The target was the HicA toxin of a toxin-antitoxin system from Clostridia, possibly a single domain of it.

Target sequence: MGYTFTWDDIEKICRKLGMKKQGKTAVWKGVGPDGIKRTCVIHAKHKGNIGSGLAQKIATRELGFSSVEEMYNFLKAI

Starting antibody Fv, with heavy (H:) and light (L:) chains each numbered sequentially: VH: EVQLVESGGGLVKPGGSLKLSCAASGFTFSDHIMSWVRQTPEKRLEWVAMITNILNYKYYPDSVKGRFTISRDNAKNTLYLQMSSLRSEDTAMYYCARSDDETDLTYWGQGTLVTVSA VL: DIQMTQSPASQSASLGESVTITCLASQTVSDNLAWYQQKPGKSPQLLIYAASSLADGVPSRFSGSGSGTKFSFKISSLQAEDFVSYYCQQQGSYPRTFGGGTKLEIK

Modelled complex:
Amino acid sequence: MGYTFTWDDIEKICRKLGMKKQGKTAVWKGVGPDGIKRTCVIHAKHKGNIGSGLAQKIATRELGFSSVEEMYNFLKAI
Amino acid sequence: EVQLVESGGGLVKPGGSLKLSCAASGFTFSDHIMSWVRQTPEKRLEWVAMITNILNYKYYPDSVKGRFTISRDNAKNTLYLQMSSLRSEDTAMYYCARSDDETDLTYWGQGTLVTVSA
Amino acid sequence: DIQMTQSPASQSASLGESVTITCLASQTVSDNLAWYQQKPGKSPQLLIYAASSLADGVPSRFSGSGSGTKFSFKISSLQAEDFVSYYCQQQGSYPRTFGGGTKLEIK
């Protein structure tokens, strides 16, 4: 039912998408799977799983996947 | 050297079909978003199809949606445009174009001419 | 759809002068705006991306500015090879749309 992610997982996803960290900031920029310029903030110092609401926002609103499930399958294919 | 070479254009009657190809070389084809852009006889530029490299999302404007299909074969380094139900307003030079990281069209082919006439 | 209104449609100028071309978007596109040059018989070539960034190998006499809905493209110190056509394109929304073009002609 739910898909779980850590911030390390989000970083792996961003790297596989070809996104780039902006200097020393937590901000990553690049083009999502939907071909739109995207910005994602990665809170790398936080441990544990990302909450399901935030994971949904990251997947669809920040990165441009069609669903959290699509983002999860993308991660597992890395 | 990046090269994009379109082919498959020609004369076709209204209601007909045509499949365009774009042979790519000099870069890792599978890493790039690819587009078809056309230029009408009046010199207007119109974006008509795009396919993303991650997950192969496809996008079309309403003017061609349902009639045109973009596809890619990464093993053959080839982009395709299947056109059907062609109309006289589809007459144009059709360009294959490659996007870089900013989704800008940084490399364009020479174009292939499609003429739709009775 | 975002309509791009490019002006002027044509412009005459002399060598060494400067010209400015504008594009107005019907809705904000942030900085997602590119400028292309097209020489007769050739495909378009990217000059400016992200409203103001020069593409590789583009001379510094070309510049772009603006954000949101209003964008400008300037050529300073016009050279003979600059008297060709120019197009803007927004990339902030689908479908991607182009301006109507500007033909630059030598006086």
């Amino acid at each position: 039912m739910g898909y779980t992610f850590t911030w390390d997982d989000i970083e792996k996803i961003c790297r596989k998408l070809g996104m780039k960290k902006q200097g020393k900031t937590a901000v990553w920029k690049g083009v999502g799977p939907d071909g739109i310029k995207r910005t994602c903030v990665i809170h790398a110092k936080h441990k544990g799983n990302i909450g399901s609401g935030l994971a949904q926002k990251i997947a669809t609103r920040e990165l441009g996947f069609s669903s959290v499930e699509e983002m999860y399958n993308f991660l597992k294919a890395i | 050297e990046v090269q994009l070479v379109e082919s498959g254009g020609g004369l076709v009657k209204p209601g007909g079909s045509l499949k365009l190809s774009c042979a790519a070389s000099g870069f890792t084809f599978s890493d790039h978003i690819m587009s078809w852009v056309r230029q009408t006889p009046e010199k207007r530029l119109e974006w008509v199809a795009m396919i993303t490299n991650i997950l192969n999302y496809k996008y079309y404007p309403d003017s061609v949606k349902g009639r045109f299909t973009i596809s890619r074969d990464n093993a053959k380094n080839t982009l395709y445009l299947q056109m059907s139900s062609l109309r006289s307003e589809d007459t144009a030079m059709y360009y294959c174009a490659r996007s870089d990281d900013e989704t800008d069209l940084t490399y364009w082919g020479q174009g292939t001419l499609v003429t739709v006439s009775a | 759809d975002i309509q791009m209104t490019q002006s002027p449609a044509s412009q005459s100028a002399s060598l060494g002068e400067s010209v400015t071309i504008t594009c107005l978007a019907s809705q904000t596109v942030s900085d997602n705006l590119a400028w292309y040059q097209q020489k007769p018989g050739k495909s378009p070539q990217l000059l400016i991306y992200a409203a103001s960034s020069l593409a590789d190998g583009v001379p510094s006499r070309f510049s772009g500015s603006g954000s949101g809905t209003k964008f400008s493209f300037k050529i300073s110190s016009l050279q003979a090879e600059d008297f060709v056509s120019y197009y803007c394109q927004q990339q902030g929304s689908y479908p991607r749309t182009f301006g109507g073009g500007t033909k630059l002609e030598i006086k």

All structures and binding outcomes described here were computed predictions, not measurements.

Design 1 applied H:I54->S + H:Y59->I + L:N32->Q to the starting Fv, the initial template. In CDR-H2, H:I54 had rested against target P33 and F74, and H:Y59 had hydrogen-bonded to the target D34 backbone. In CDR-L1, L:N32 had hydrogen-bonded to target K37. The mutations rendered the binder far less potent in the prediction. No reliable pose emerged. Lost hydrophobic contact or disrupted hydrogen bonds could each have contributed.

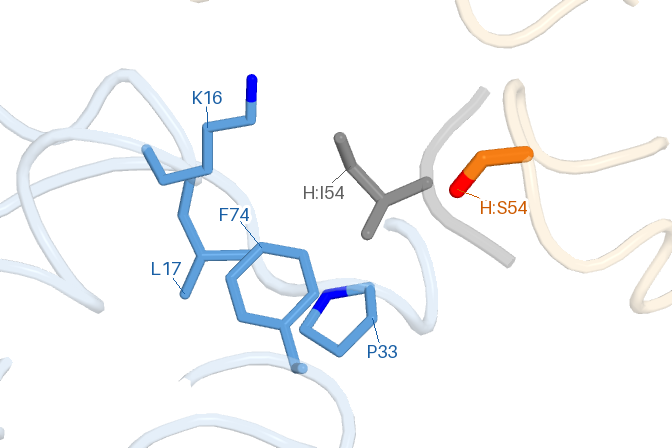
H:I54->S laid onto the template's pose near target L17, P33 and F74, with the old side chain gray, the new one orange and target residues blue. The close-ups each come from a single predicted structure, whose polar contacts are dashed; the description keeps to bonds found in a majority of the models.

Design 2 was H:M50->K + H:T52->Y + H:E102->R. In CDR-H2, H:M50 had grazed target D34 and G35, and H:T52 had hydrogen-bonded to the P33 backbone. In CDR-H3, H:E102 had formed a salt bridge with target K37. Introducing these mutations decreased predicted affinity. The pose was uncertain, but tyrosine may have crowded the target loop, and arginine may have repelled K37.

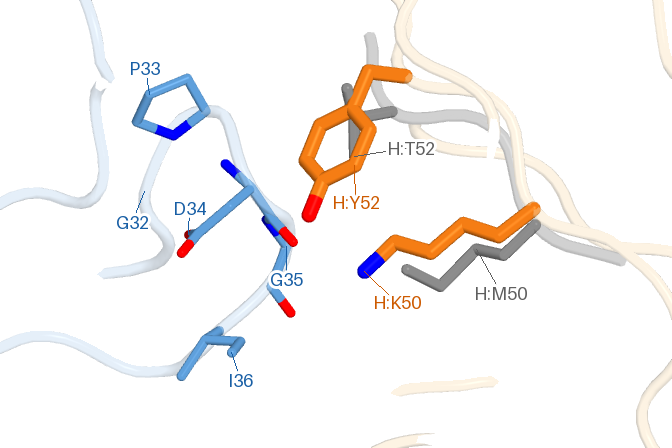
H:T52->Y + H:M50->K laid onto the template's pose beside target P33, D34 and G35.

Design 3 carried H:Y57->A alone. This CDR-H2 tyrosine had lain against target P33, D34 and E70, hydrogen-bonding to E70 and the S66 backbone. The variant was predicted to bind less tightly than the template. It could not be placed with confidence, probably because a methyl group supplied neither the reach nor the polar tip of tyrosine.

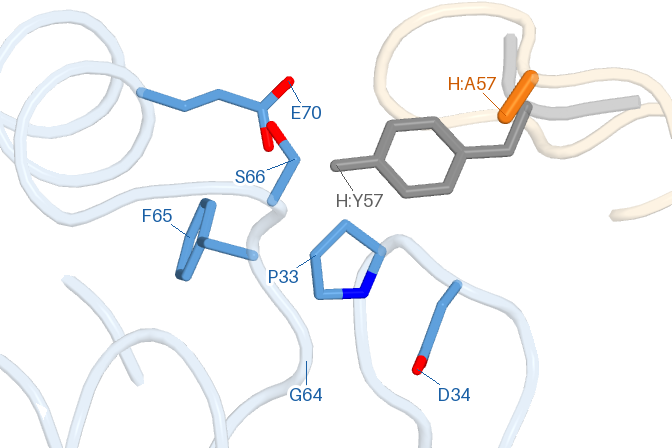
H:Y57->A laid onto the template's pose near target P33, D34, S66 and E70.

Design 4, H:Y57->K + L:Q91->L, replaced the same tyrosine and a CDR-L3 glutamine that had no steady target contact. Predicted target engagement improved, and this became the template. H:K57 formed a salt bridge with E70 on a target helix, while L:L91 only brushed target I36. H:T52 lost its hydrogen bond to P33, and neither it nor H:L55 still sat snugly against that proline. The charge pair plausibly outweighed those losses, although neither mutation was tested alone.

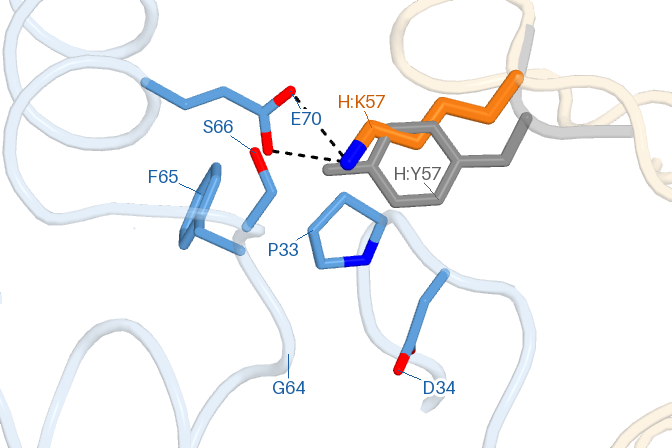
H:Y57->K with target P33, D34, S66 and E70.

Design 5 was H:K57->L + H:T103->G. H:K57 had paired with target E70, and H:T103 in CDR-H3 had leaned on target V31. The prediction called for greatly reduced binding. No trustworthy pose was found. Leucine could not form the salt bridge and glycine left no side chain to cover V31, so either might have been costly.

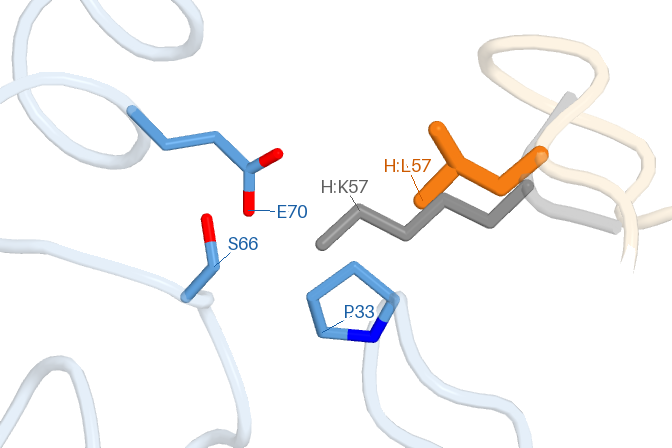
H:K57->L laid onto the template's pose near target P33, S66 and E70.

Design 6 was H:L55->V + L:D31->L. H:L55 in CDR-H2 had nestled against target F65, E70 and F74, and L:D31 in CDR-L1 had formed a salt bridge with K37. With this pair, modelled binding got much worse. The placement was unreliable. Valine may have fallen short of the phenylalanines, while leucine removed a charge partner for K37.

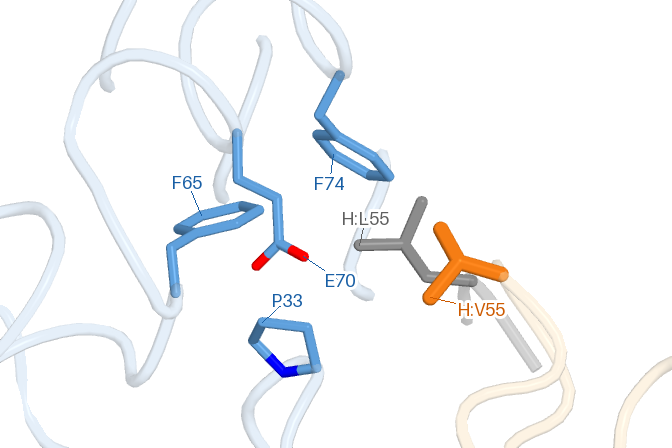
H:L55->V laid onto the template's pose near target F65, E70 and F74.

Design 7 made the single mutation L:N32->D, where asparagine had hydrogen-bonded to target K37. It rendered the binder less potent in the model. L:D32 lay against K37 and formed a salt bridge, so the contacts did not explain the decline. Possibly a further acid was unfavorable where L:D31 and H:E102 already surrounded that lysine.

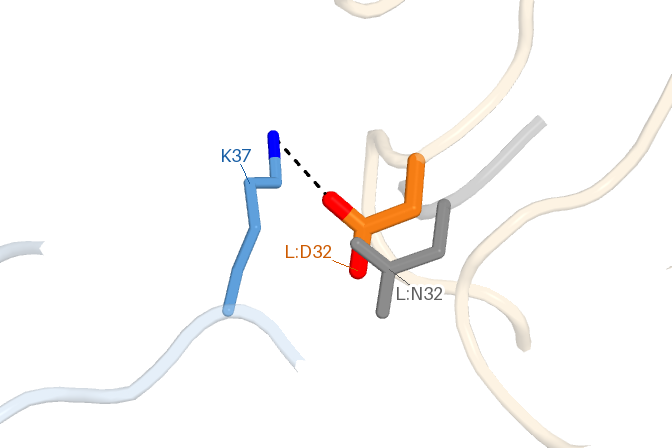
L:N32->D with target K37.

Design 8 was H:I54->L + H:E102->D + L:L91->W. In this template H:I54 had touched target L17, P33 and F74, H:E102 had paired with K37, and L:L91 had skimmed I36. Introducing the trio lowered predicted affinity. The pose was doubtful. The heavy-chain mutations kept their chemical character but altered shape or reach, and tryptophan added considerable bulk, any of which could have spoiled the fit.

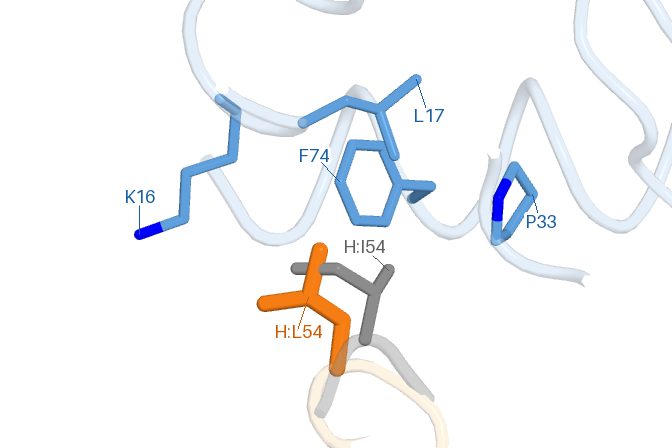
H:I54->L with target L17, P33 and F74.

Design 9 was H:L55->F + H:K57->V + H:T103->D. The old residues had met target F65, E70 and F74 (H:L55), the charge of E70 (H:K57), and V31 (H:T103). This variant was expected to bind far less tightly than the template. No dependable pose resulted. Possible causes included the lost salt bridge, an oversized ring and an acid facing nonpolar V31.

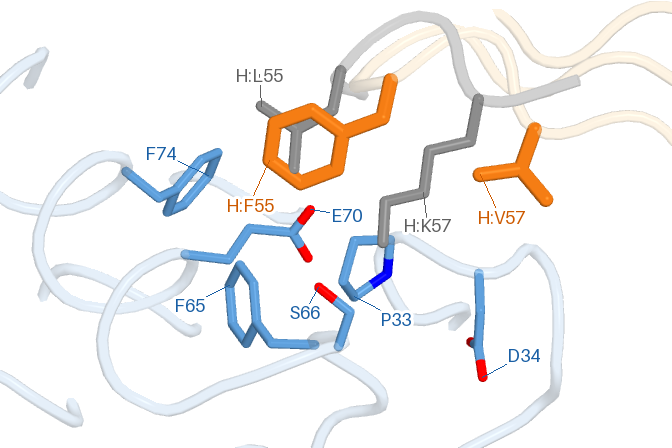
H:L55->F + H:K57->V with target P33, F65, E70 and F74.

Design 10 was H:T52->N + L:R96->H. H:T52 had only lightly touched target P33, D34 and G35, while L:R96 in CDR-L3 had hydrogen-bonded to the G35 backbone. Computed engagement was sharply reduced relative to the template. The complex was not confidently modelled. Histidine may have been too short to reach G35, though the asparagine could also have been responsible.

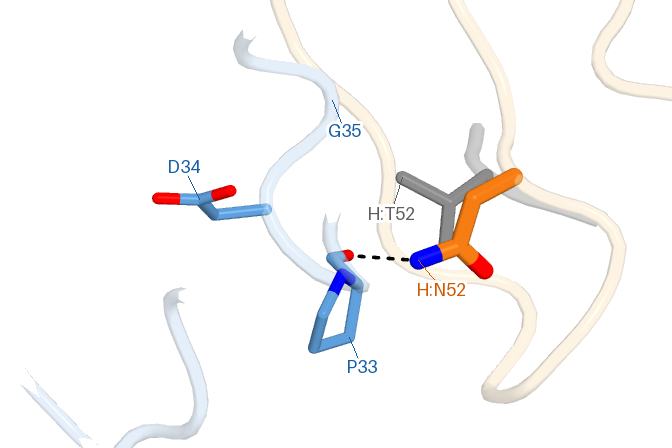
H:T52->N with target P33, D34 and G35.

Design 11 changed only L:Y94->N in CDR-L3. The tyrosine had hydrogen-bonded to the target D34 backbone and rested on I36. The predicted call was greatly enhanced binding, and this became the template. L:N94 kept both interactions, while H:T52 regained its hydrogen bond to the P33 backbone and H:K57 settled against P33. The smaller side chain probably let the target loop seat better against CDR-H2.

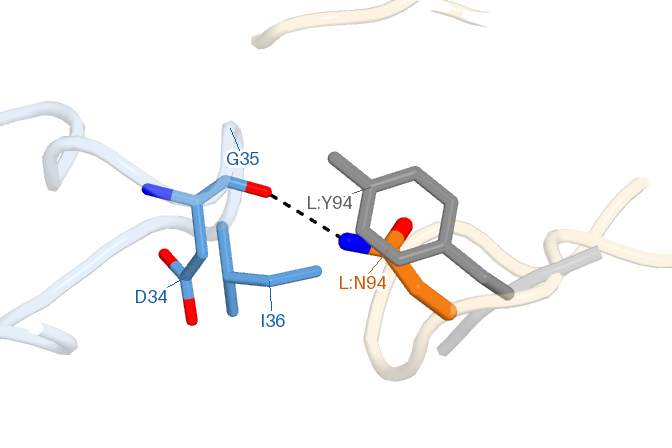
L:Y94->N with target D34, G35 and I36.

Design 12, L:N94->H, replaced the asparagine that had contacted the target D34 backbone and I36. Here, predicted binding stayed about where it was, and the template was kept. Histidine made the same contacts, suggesting that the site accepted more than one polar side chain smaller than tyrosine.

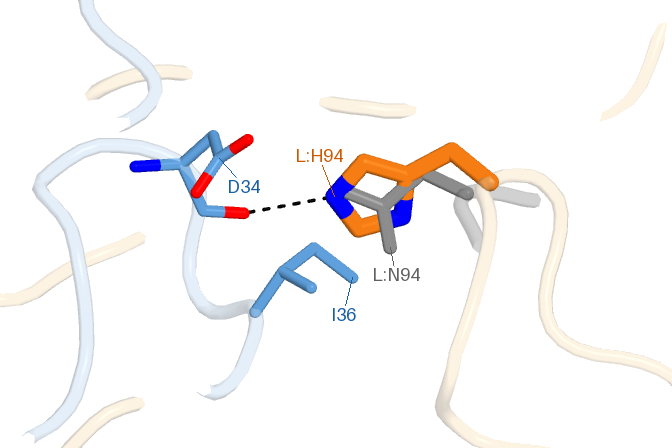
L:N94->H with target D34 and I36.

Design 13 was H:I54->Y + H:Y59->S + L:R96->H. H:I54 had sat against target P33 and F74, H:Y59 against D34, and L:R96 had hydrogen-bonded to the G35 backbone. These mutations left the binder much less potent by prediction. Its position on the target was unresolved. Tyrosine may have overfilled the hydrophobic patch, while the shorter serine and histidine may have lost hold of the loop.

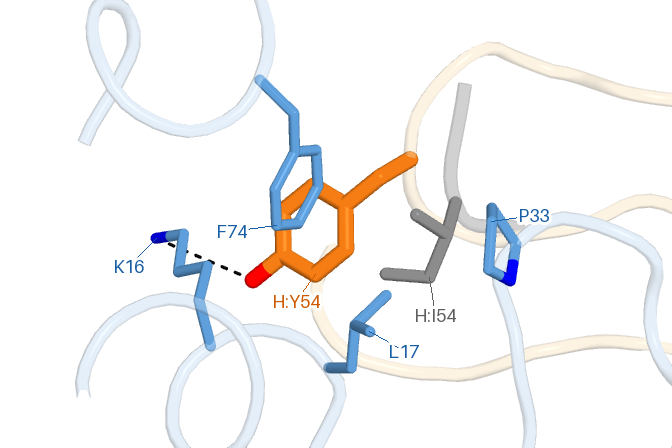
H:I54->Y with target L17, P33 and F74.

Design 14 was H:I54->V + L:G92->L + L:S93->N. H:I54 had contacted target P33 and F74, and both CDR-L3 residues had only grazed I36. Introducing them greatly decreased predicted affinity. H:V54 touched L17 and F74 but no longer P33, the new light-chain side chains remained marginal to I36, and L:N94 lost its hydrogen bond to D34. Replacing glycine may have distorted CDR-L3, though the mutations' effects could not be separated.

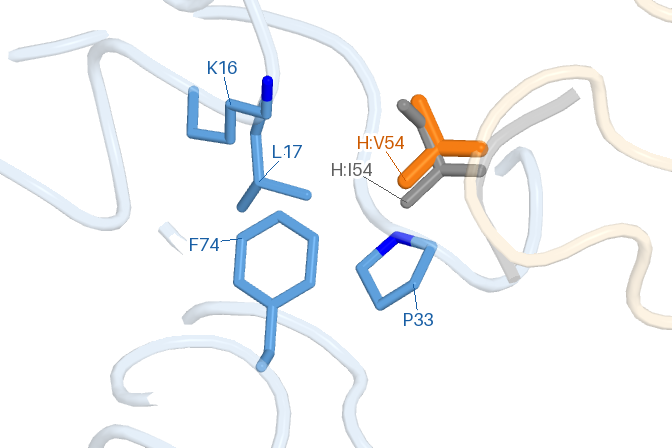
H:I54->V with target L17, P33 and F74.

Design 15 was H:K57->E + L:L91->V. H:K57 had lain along target P33 and formed the salt bridge with E70, and L:L91 had brushed I36. The variant was computed to bind far more weakly than the template. H:E57 put a negative charge close to E70, while L:V91 still only brushed I36. Repulsion was the likely cause, and a renewed contact between H:L55 and P33 did not compensate.

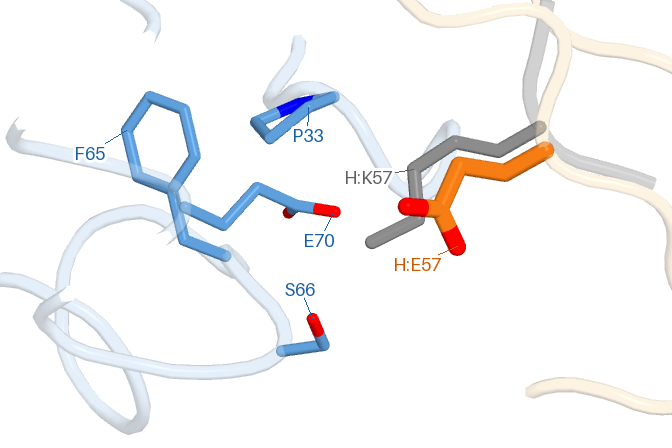
H:K57->E with target P33, S66 and E70.

Design 16 was H:E102->Q + H:T103->V + L:R96->K. The old residues had provided, respectively, a salt bridge to target K37, contact with V31 and a hydrogen bond to the G35 backbone. Predicted engagement improved, and this became the template. H:Q102 hydrogen-bonded to K37, H:V103 lay against both V31 and K37, and L:K96 preserved the bond to G35. Added nonpolar contact and less crowding of acids around K37 may have helped, but no mutation could be credited individually.

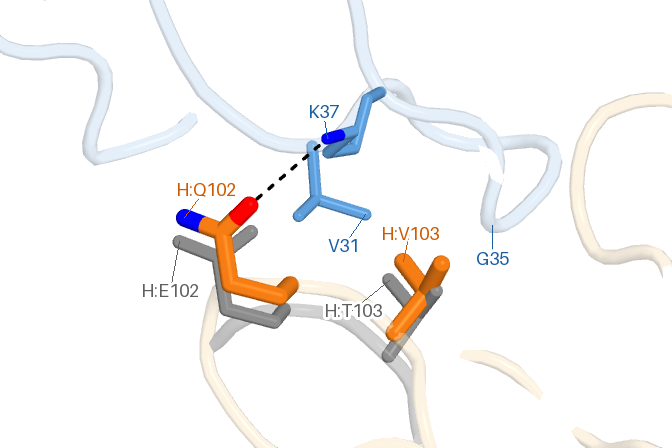
H:T103->V + H:E102->Q with target V31, G35 and K37.

Design 16 was the best overall, with a confidently modelled interface and far better predicted binding than the start. It carried H:Y57->K + H:E102->Q + H:T103->V + L:Q91->L + L:Y94->N + L:R96->K.

Final sequence: VH: EVQLVESGGGLVKPGGSLKLSCAASGFTFSDHIMSWVRQTPEKRLEWVAMITNILNKKYYPDSVKGRFTISRDNAKNTLYLQMSSLRSEDTAMYYCARSDDQVDLTYWGQGTLVTVSA VL: DIQMTQSPASQSASLGESVTITCLASQTVSDNLAWYQQKPGKSPQLLIYAASSLADGVPSRFSGSGSGTKFSFKISSLQAEDFVSYYCQQLGSNPKTFGGGTKLEIK

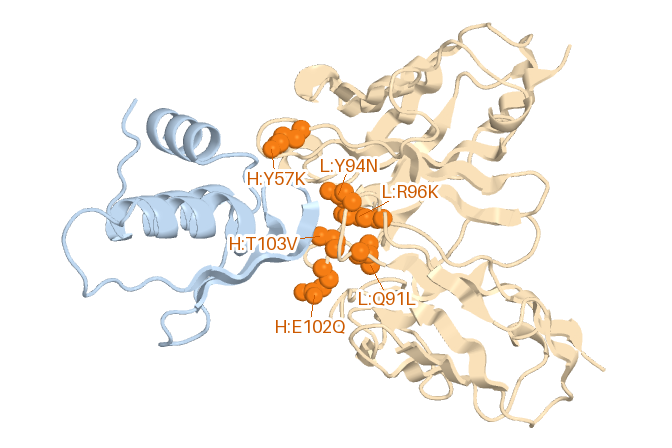
The whole final complex, with the target pale blue, the binder pale orange and side chains differing from the start as orange spheres.

The predictions favored a binder that gripped the target backbone from P33 to G35 through hydrogen bonds from H:T52, L:N94 and L:K96, with H:Y59 resting against D34. At L:94, a compact polar residue, asparagine or histidine, was preferred to tyrosine. The aliphatic H:I54 and H:L55 covered the patch formed by target P33, F65 and F74, and lysine at H:57 complemented E70. Target K37 was best served by one acid, L:D31, and the neutral amides L:N32 and H:Q102, with H:V103 covering it and V31.

The predictions argued against alanine at H:57, an added acid at L:32 and a return to tyrosine at L:94. On weaker evidence from combined mutations, they also disfavored acidic or aliphatic residues at H:57, reshaping H:I54 or H:L55, replacing H:T52 or H:Y59, removing the L:D31 charge, glycine or aspartate at H:103, and histidine at L:96.